# Shaping a nanobody interface against creatinine amidohydrolase

A protein surface that mixes exposed hydrophobic groups with acidic side chains poses a double problem: a binder must cover the former without stripping water from the latter and leaving them unpaired. This site on bacterial creatinine amidohydrolase is such a surface, with a tryptophan and a leucine on a helix and several carboxylates nearby. The binder is a nanobody, numbered sequentially along its chain.

Target sequence: MIEQIDPAAAWQFMLEHPEHVLIDVRDPIEFTMIGHPPGAHNVPLKFAPGWLVNPDFLEGVRQIVPDLATPVLLLCRSGQRSQEAAEQLSAAGYSKLYNIREGFEGPLDDSRHRSSRGGWRYRGLPWEQS

Starting nanobody: QVQLAESGGGLVQAGGSLRLSCAASGRILENGFMGWFRQAPGKERDFVAGITIRGGYTYYADSVKGRFTITRDNYKNTLYLQMDSLKPEDTAVYYCKGAAYDPDGRRRIPVWGQGTLVTVSS

A model of the two together, with the target as the first chain:
């Protein structure tokens, strides 16, 4: 079962369950330059700019999270890629999966700006960048 | 093996202050979280406050915001909870929680301290 979780609730869950793993499935450039939550592990699902599927995604997650019962939270830009990632992990036997709604940057508004209607960063949660 | 040891509990009058410490022996996850929880008699263990080891980002339960402050000394590998303006309802056994890898280095496991009793009298 894949649970949907809002960014603030995910942050609280992470503090309450320090054994969790947060997987950011965005492209490494997104993770590094746009920013990411503290403690996130970047395991890309797809690579920019062509959004080609990473054939090593499942193995990348297994190296970080070999125990299938570990709580895994998944984050992407706006929630779509992380849902796809959660579906692949569920099929691979992971039993405690949480898709973070809105992602890091959130959806586009009418002017095609992000972080104006939702997202981890819009909600004022902690984040870092390089 | 990672062990957590709380100290600093005791009896205090309402309005008073206490500072709890949680010393970690062994390797706590470097990109992990630590936190304080409490369990009042006959109740479930409740979240009190948490902090990220890297960056020091904090979060507090509503019942303690403005009165409690969580901090960590990375050099001493010690977590603290400063408790001010204590109330009788803060009476509980306080537990420190973190995470570490199991001995094989494969699984992330939660690690709890043994607890320290705080009693706040009227």
């Amino acid at each position: 079962m894949i649970e949907q979780i809002d960014p603030a609730a995910a942050w609280q869950f992470m503090l309450e369950h320090p054994e969790h793993v947060l997987i950011d499935v965005r492209d490494p450039i997104e993770f590094t330059m746009i920013g990411h939550p503290p403690g996130a592990h970047n395991v890309p699902l797809k690579f920019a700019p062509g959004w080609l599927v990473n054939p090593d995604f499942l193995e990348g997650v297994r190296q970080i999270v070999p125990d299938l019962a570990t709580p895994v939270l998944l984050l992407c830009r706006s929630g779509q890629r992380s849902q796809e990632a959660a579906e692949q992990l569920s099929a691979a036997g992971y039993s405690k999966l949480y898709n973070i709604r809105e992602g890091f940057e959130g959806p586009l508004d009418d002017s095609r700006h992000r972080s104006s209607r939702g997202g981890w960063r819009y909600r004022g949660l902690p984040w870092e960048q390089s | 093996q990672v062990q957590l040891a709380e100290s600093g509990g005791g009896l205090v009058q309402a309005g008073g202050s206490l500072r709890l410490s949680c010393a970690a022996s062994g390797r706590i996850l470097e990109n992990g979280f630590m936190g304080w929880f409490r369990q009042a008699p006959g109740k479930e263990r409740d979240f009190v406050a948490g902090i990220t080891i890297r960056g020091g980002y904090t979060y507090y339960a509503d019942s303690v915001k403005g009165r409690f402050t969580i901090t960590r000394d990375n050099y001493k590998n010690t977590l603290y909870l400063q408790m001010d303006s204590l109330k009788p309802e803060d009476t509980a056994v306080y537990y420190c929680k973190g995470a570490a890898y199991d001995p094989d280095g494969r699984r992330r496991i939660p690690v709890w301290g043994q607890g320290t009793l705080v009693t706040v009298s009227s």

All structures here are computed, and every effect on binding is a judgment drawn from a structure prediction model's rating of the interface, not a measurement.

At the start, the nanobody's first two binding loops, CDR1 and CDR2, join framework residues F37 and F47 in covering the target helix from W11 to E16. The third loop, CDR3, lies along target P18 to V21 and reaches D67. Each mutant is built on the best design so far, called the working design, and compared with it.

## Y59F

The CDR2 substitution Y59F leaves predicted affinity essentially unchanged. Phenylalanine keeps the tyrosine's contacts with target W11, Q12 and L15 but lacks the hydroxyl, and the hydrogen bond to Q12 disappears. Elsewhere, binder A99 gains a contact with target E19. The hydrogen bond seems to add little while a ring occupies this position, and Y59 stays.

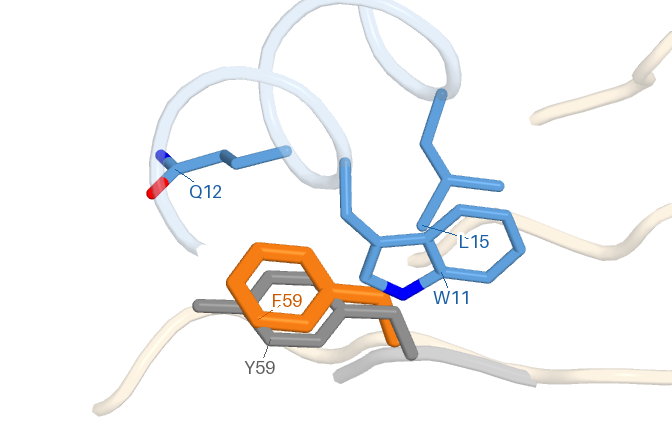
Y59F beside target W11, Q12 and L15, with the old side chain in gray, the new one in orange and target residues in blue. These views use one predicted model apiece and draw its polar contacts as dashes; the discussion ignores those that don't recur across predictions.

## R54D + Y57H + R106T + I109P

This mutant comes out far behind in the prediction. In the working design, CDR2 residue R54 forms a salt bridge with target E128, and Y57 rests against W11, P38 and P126. In CDR3, R106 and I109 only graze the target.

The model cannot place the mutant reliably, so its contacts are unknown. An aspartate facing E128 could be repelled, histidine offers less surface than tyrosine, and proline could distort CDR3. No single cause is isolated, and all four substitutions are dropped.

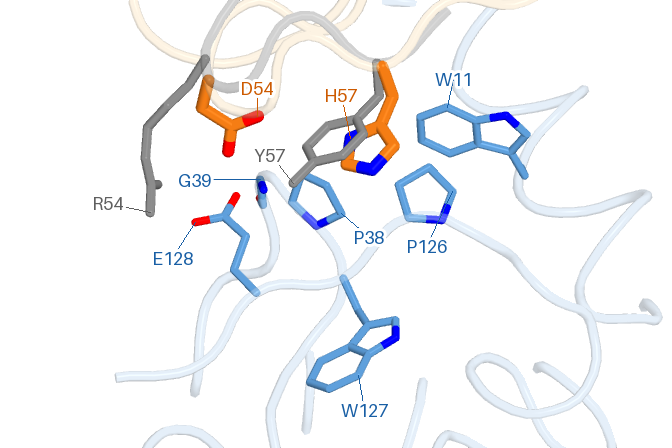
Y57H and R54D laid onto the earlier design's pose, near target W11, P38, P126 and E128.

## F33A + T58Y + R107K + I109V

Together, these substitutions are predicted to strengthen binding greatly. In CDR1, F33 touches target W11, M14, L15, P18 and H20, whereas alanine reaches only L15. Position 58 in CDR2 and position 109 in CDR3 remain marginal, and K107 meets target D67 as the arginine does. Binder Y57 gains a hydrogen bond to target E128, and A99 a contact with E19.

One reading is that the phenyl ring crowds the helix and its removal lets neighbors settle, although the credit cannot be divided among the four changes. This mutant becomes the working design.

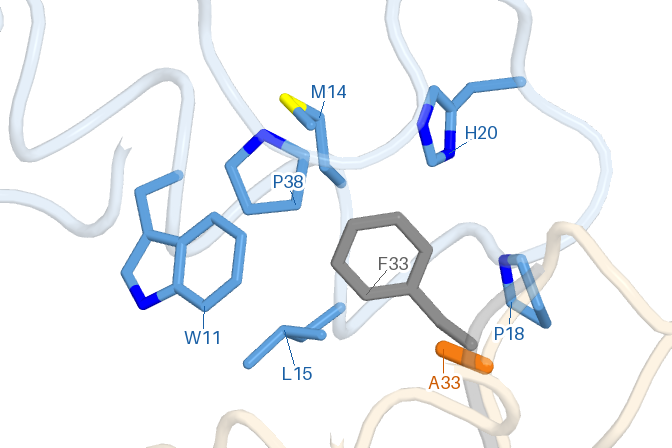
F33A among target W11, M14, L15, P18, H20 and P38.

## G32S

Predicted affinity increases with G32S in CDR1. Glycine scarcely reaches target P18, while serine sits against it and hydrogen-bonds to its backbone. A small polar side chain suits an exposed backbone carbonyl, and replacing glycine may also steady the loop. S32 is carried forward.

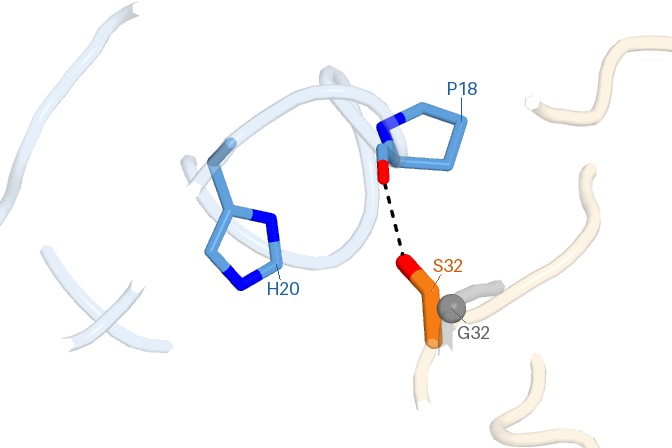
G32S next to target P18 and H20.

## V109E

V109E makes no appreciable difference to the prediction. Both side chains lie at the fringe of target E19, and binder R108 adds a hydrogen bond to the E19 backbone. Two neighboring carboxylates might be expected to repel, but this CDR3 position is probably exposed enough for water to screen them. The working design keeps valine.

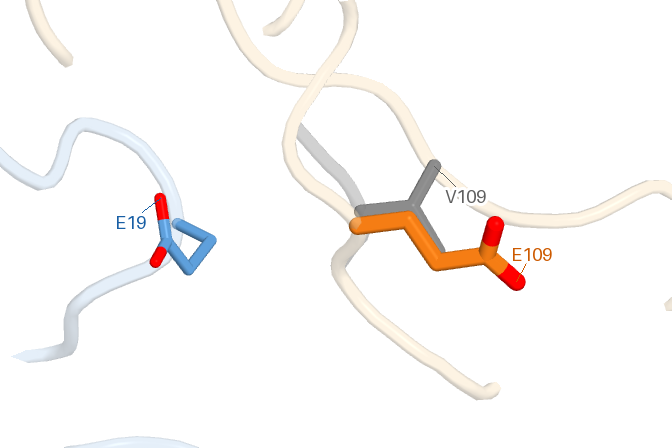
V109E near target E19.

## G50D + I51Y + V109I + P110L

By the model, this combination is far less likely to bind. Beforehand, G50 and I51 in CDR2 just brush target L15, while in CDR3 V109 skims E19 and P110 lies against it. No dependable arrangement of the mutant complex emerges. A carboxylate beside hydrophobic L15, added bulk at position 51 and loss of the proline's rigidity are all plausible causes. None of the substitutions is kept.

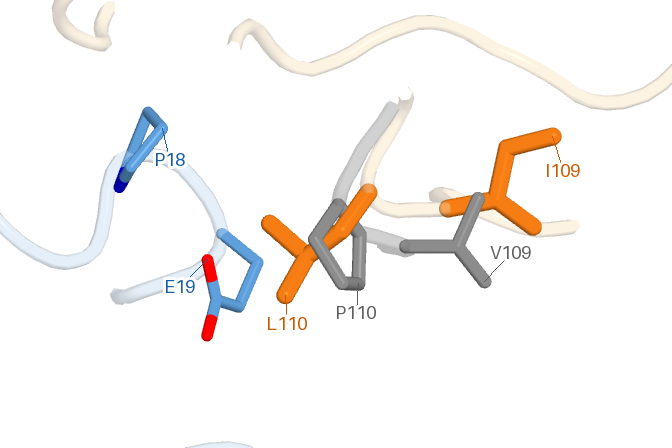
P110L and V109I laid onto the earlier design's pose, beside target P18 and E19.

## P110M

Predicted affinity decreases sharply with P110M alone. Methionine still contacts target E19, but binder R108 loses its hydrogen bond to the backbone of target H20. Proline restricts its own backbone, so it probably holds CDR3 in a shape that presents R108 to the target. This also makes P110L a suspect in the preceding mutant, without proving it responsible. P110 stays.

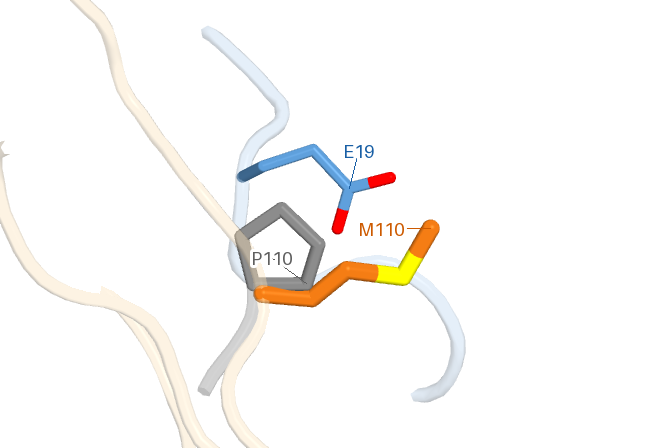
P110M alongside target E19.

## K97L

The CDR3 substitution K97L is predicted to weaken binding. Lysine hydrogen-bonds to the backbone of target E16, at the end of the helix, and lies against P18. Leucine has no side-chain donor and instead touches L15 and E16 as the nanobody shifts.

In the new position, binder A33 trades target L15 for W11, F37 reaches Q12 and F47 reaches W11, while S32 loses both of its interactions with P18. The lysine appears to fix the register of the interface, and it is retained.

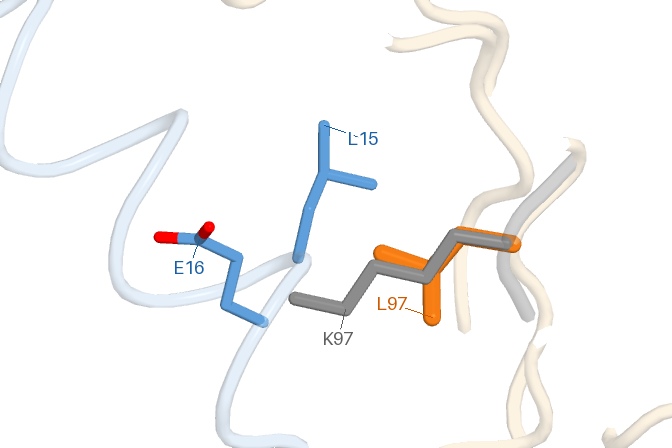
K97L with target L15 and E16, the old binder laid onto the new pose.

## K107T

K107T comes out level with the working design in the prediction. Threonine, like lysine, contacts target D67. A positive charge at this CDR3 position therefore seems dispensable, despite the nearby carboxylate. K107 remains.

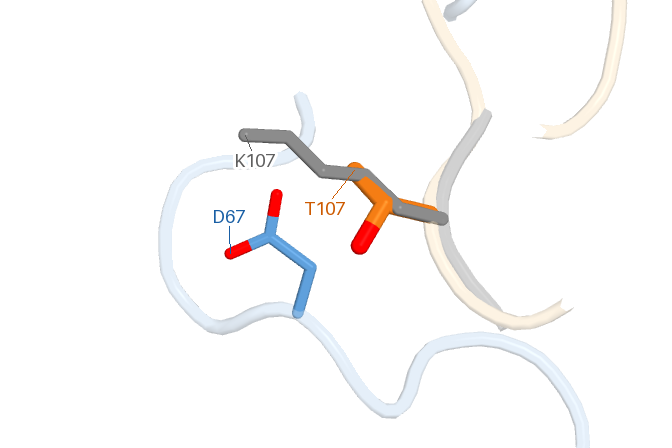
K107T beside target D67.

## Y57T

With Y57T in CDR2, the nanobody falls far behind in the prediction. Tyrosine spans target W11, P38 and P126, whereas threonine keeps W11 and P126 but loses P38. Aromatic rings pair well with tryptophan and proline, and a short, branched side chain probably leaves much of this patch uncovered. The substitution is discarded.

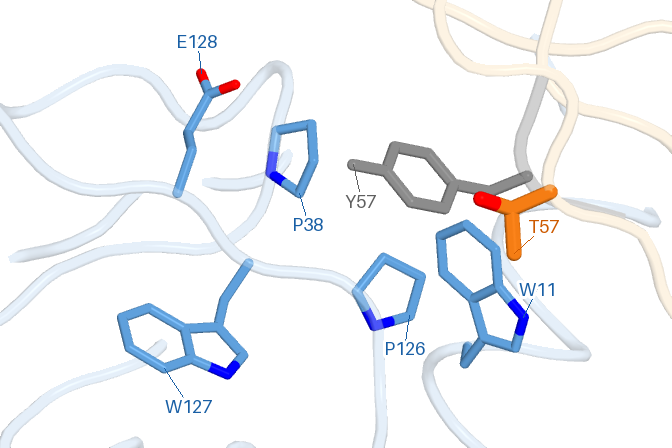
Y57T with target W11, P38, P126, W127 and E128.

## K107R

Restoring the original arginine through K107R has little effect on predicted binding. The contact with target D67 persists, so lysine, threonine and arginine all serve similarly here. This suggests that R107K contributes little to the earlier combined gain. The working design is unchanged.

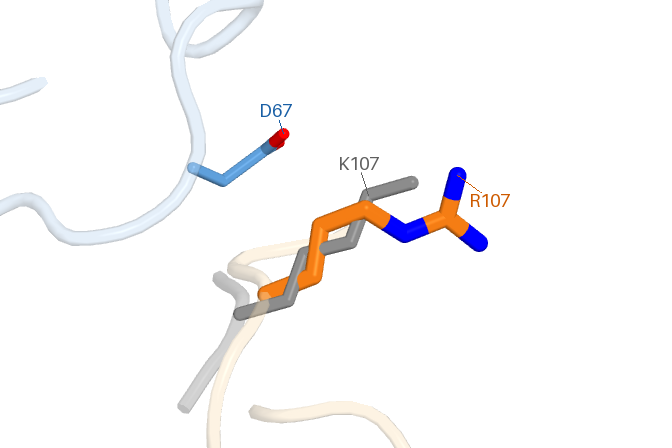
K107R next to target D67.

## V109Y

The V109Y mutant is about as likely to bind as the working design, by the model. Even a large ring makes only glancing contact with target E19. Together with V109E, this points to a side chain that lies mostly outside the interface. Valine stays.

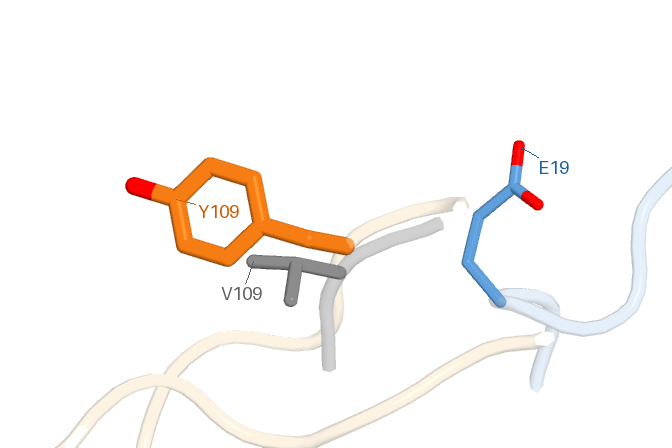
V109Y near target E19.

## Y59N

Y59N comes out ahead in the prediction. Asparagine gives up the ring's packing against target W11, Q12 and L15 but keeps a hydrogen bond to Q12, and framework residue F47 gains a contact with Q12.

Since Y59F removes the hydrogen bond at no evident cost, that bond alone is an unlikely explanation. A shorter side chain may let the helix sit closer to the framework while still giving the glutamine a polar partner. N59 enters the working design.

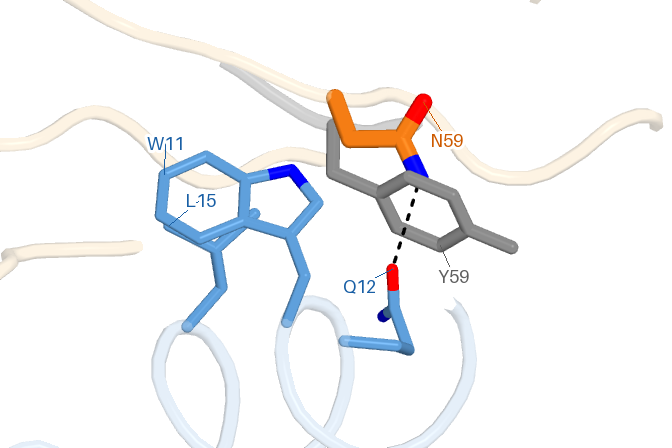
Y59N facing target W11, Q12 and L15.

## Y57I

Predicted affinity decreases with Y57I. Isoleucine touches target W11 and P126 but loses both P38 and the hydrogen bond that tyrosine makes to E128 in this working design. Binder F47 also loses target L15, and a new salt bridge between binder K97 and target E19 does not make up the difference. As with threonine, the likely shortcoming is a lack of reach and flat surface, so Y57 is kept.

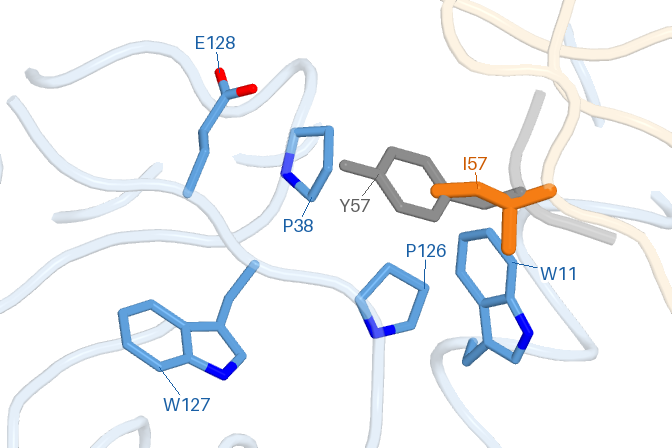
Y57I among target W11, P38, P126, W127 and E128.

## T52F

The CDR2 substitution T52F is predicted to neither strengthen nor weaken binding appreciably. Threonine contacts target W11, and phenylalanine extends to P38 and G39 as well. The contacts do not explain why this added coverage brings no gain. T52 remains.

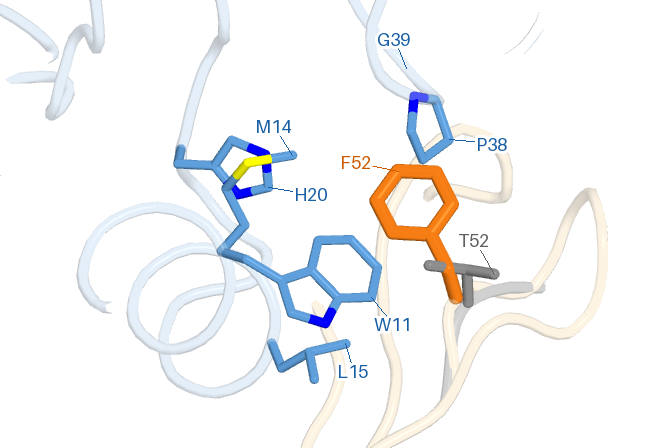
T52F near target W11, P38 and G39.

## The resulting design

The best design carries G32S + F33A + T58Y + Y59N + R107K + I109V. It comes out far ahead of the starting nanobody in the prediction, and its interface is modelled with confidence. In that model, CDR1 residue N31 also touches target G39 and hydrogen-bonds to its backbone.

Final sequence: QVQLAESGGGLVQAGGSLRLSCAASGRILENSAMGWFRQAPGKERDFVAGITIRGGYYNYADSVKGRFTITRDNYKNTLYLQMDSLKPEDTAVYYCKGAAYDPDGRKRVPVWGQGTLVTVSS

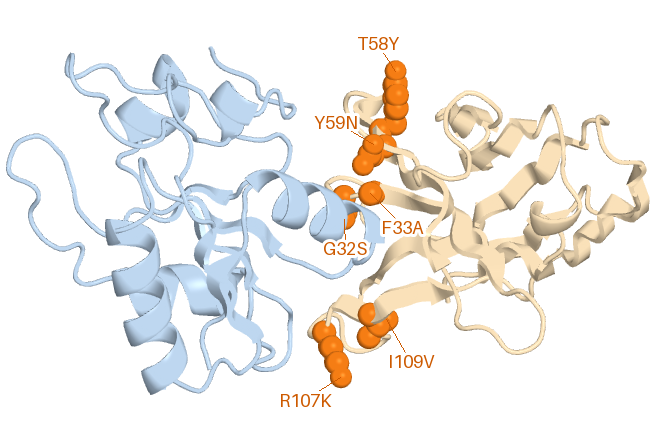
The whole final complex, with the target in pale blue, the binder in pale orange and side chains that differ from the start as orange spheres.

## What this target wants from a binder

The predictions favor tyrosine at binder position 57, where it spans target W11, P38 and P126 and can hydrogen-bond to E128. They also favor donors aimed at the target backbone: S32 to P18, K97 to E16 and R108 to H20, with P110 apparently holding CDR3 in shape. Along the helix, F37 and F47 supply aromatic cover, although neither is varied here. Smaller residues are preferred beside them, namely asparagine at 59 and possibly alanine at 33, which is tested only in combination.

Binder positions 107 and 109 tolerate changes in size and charge, and position 52 accepts a ring without benefit. The predictions disfavor short, branched side chains at 57, leucine in place of the donor at 97, and replacement of the proline at 110. Acidic residues at 50 or 54, near target L15 and E128 respectively, also call for caution, though that evidence comes only from combined substitutions.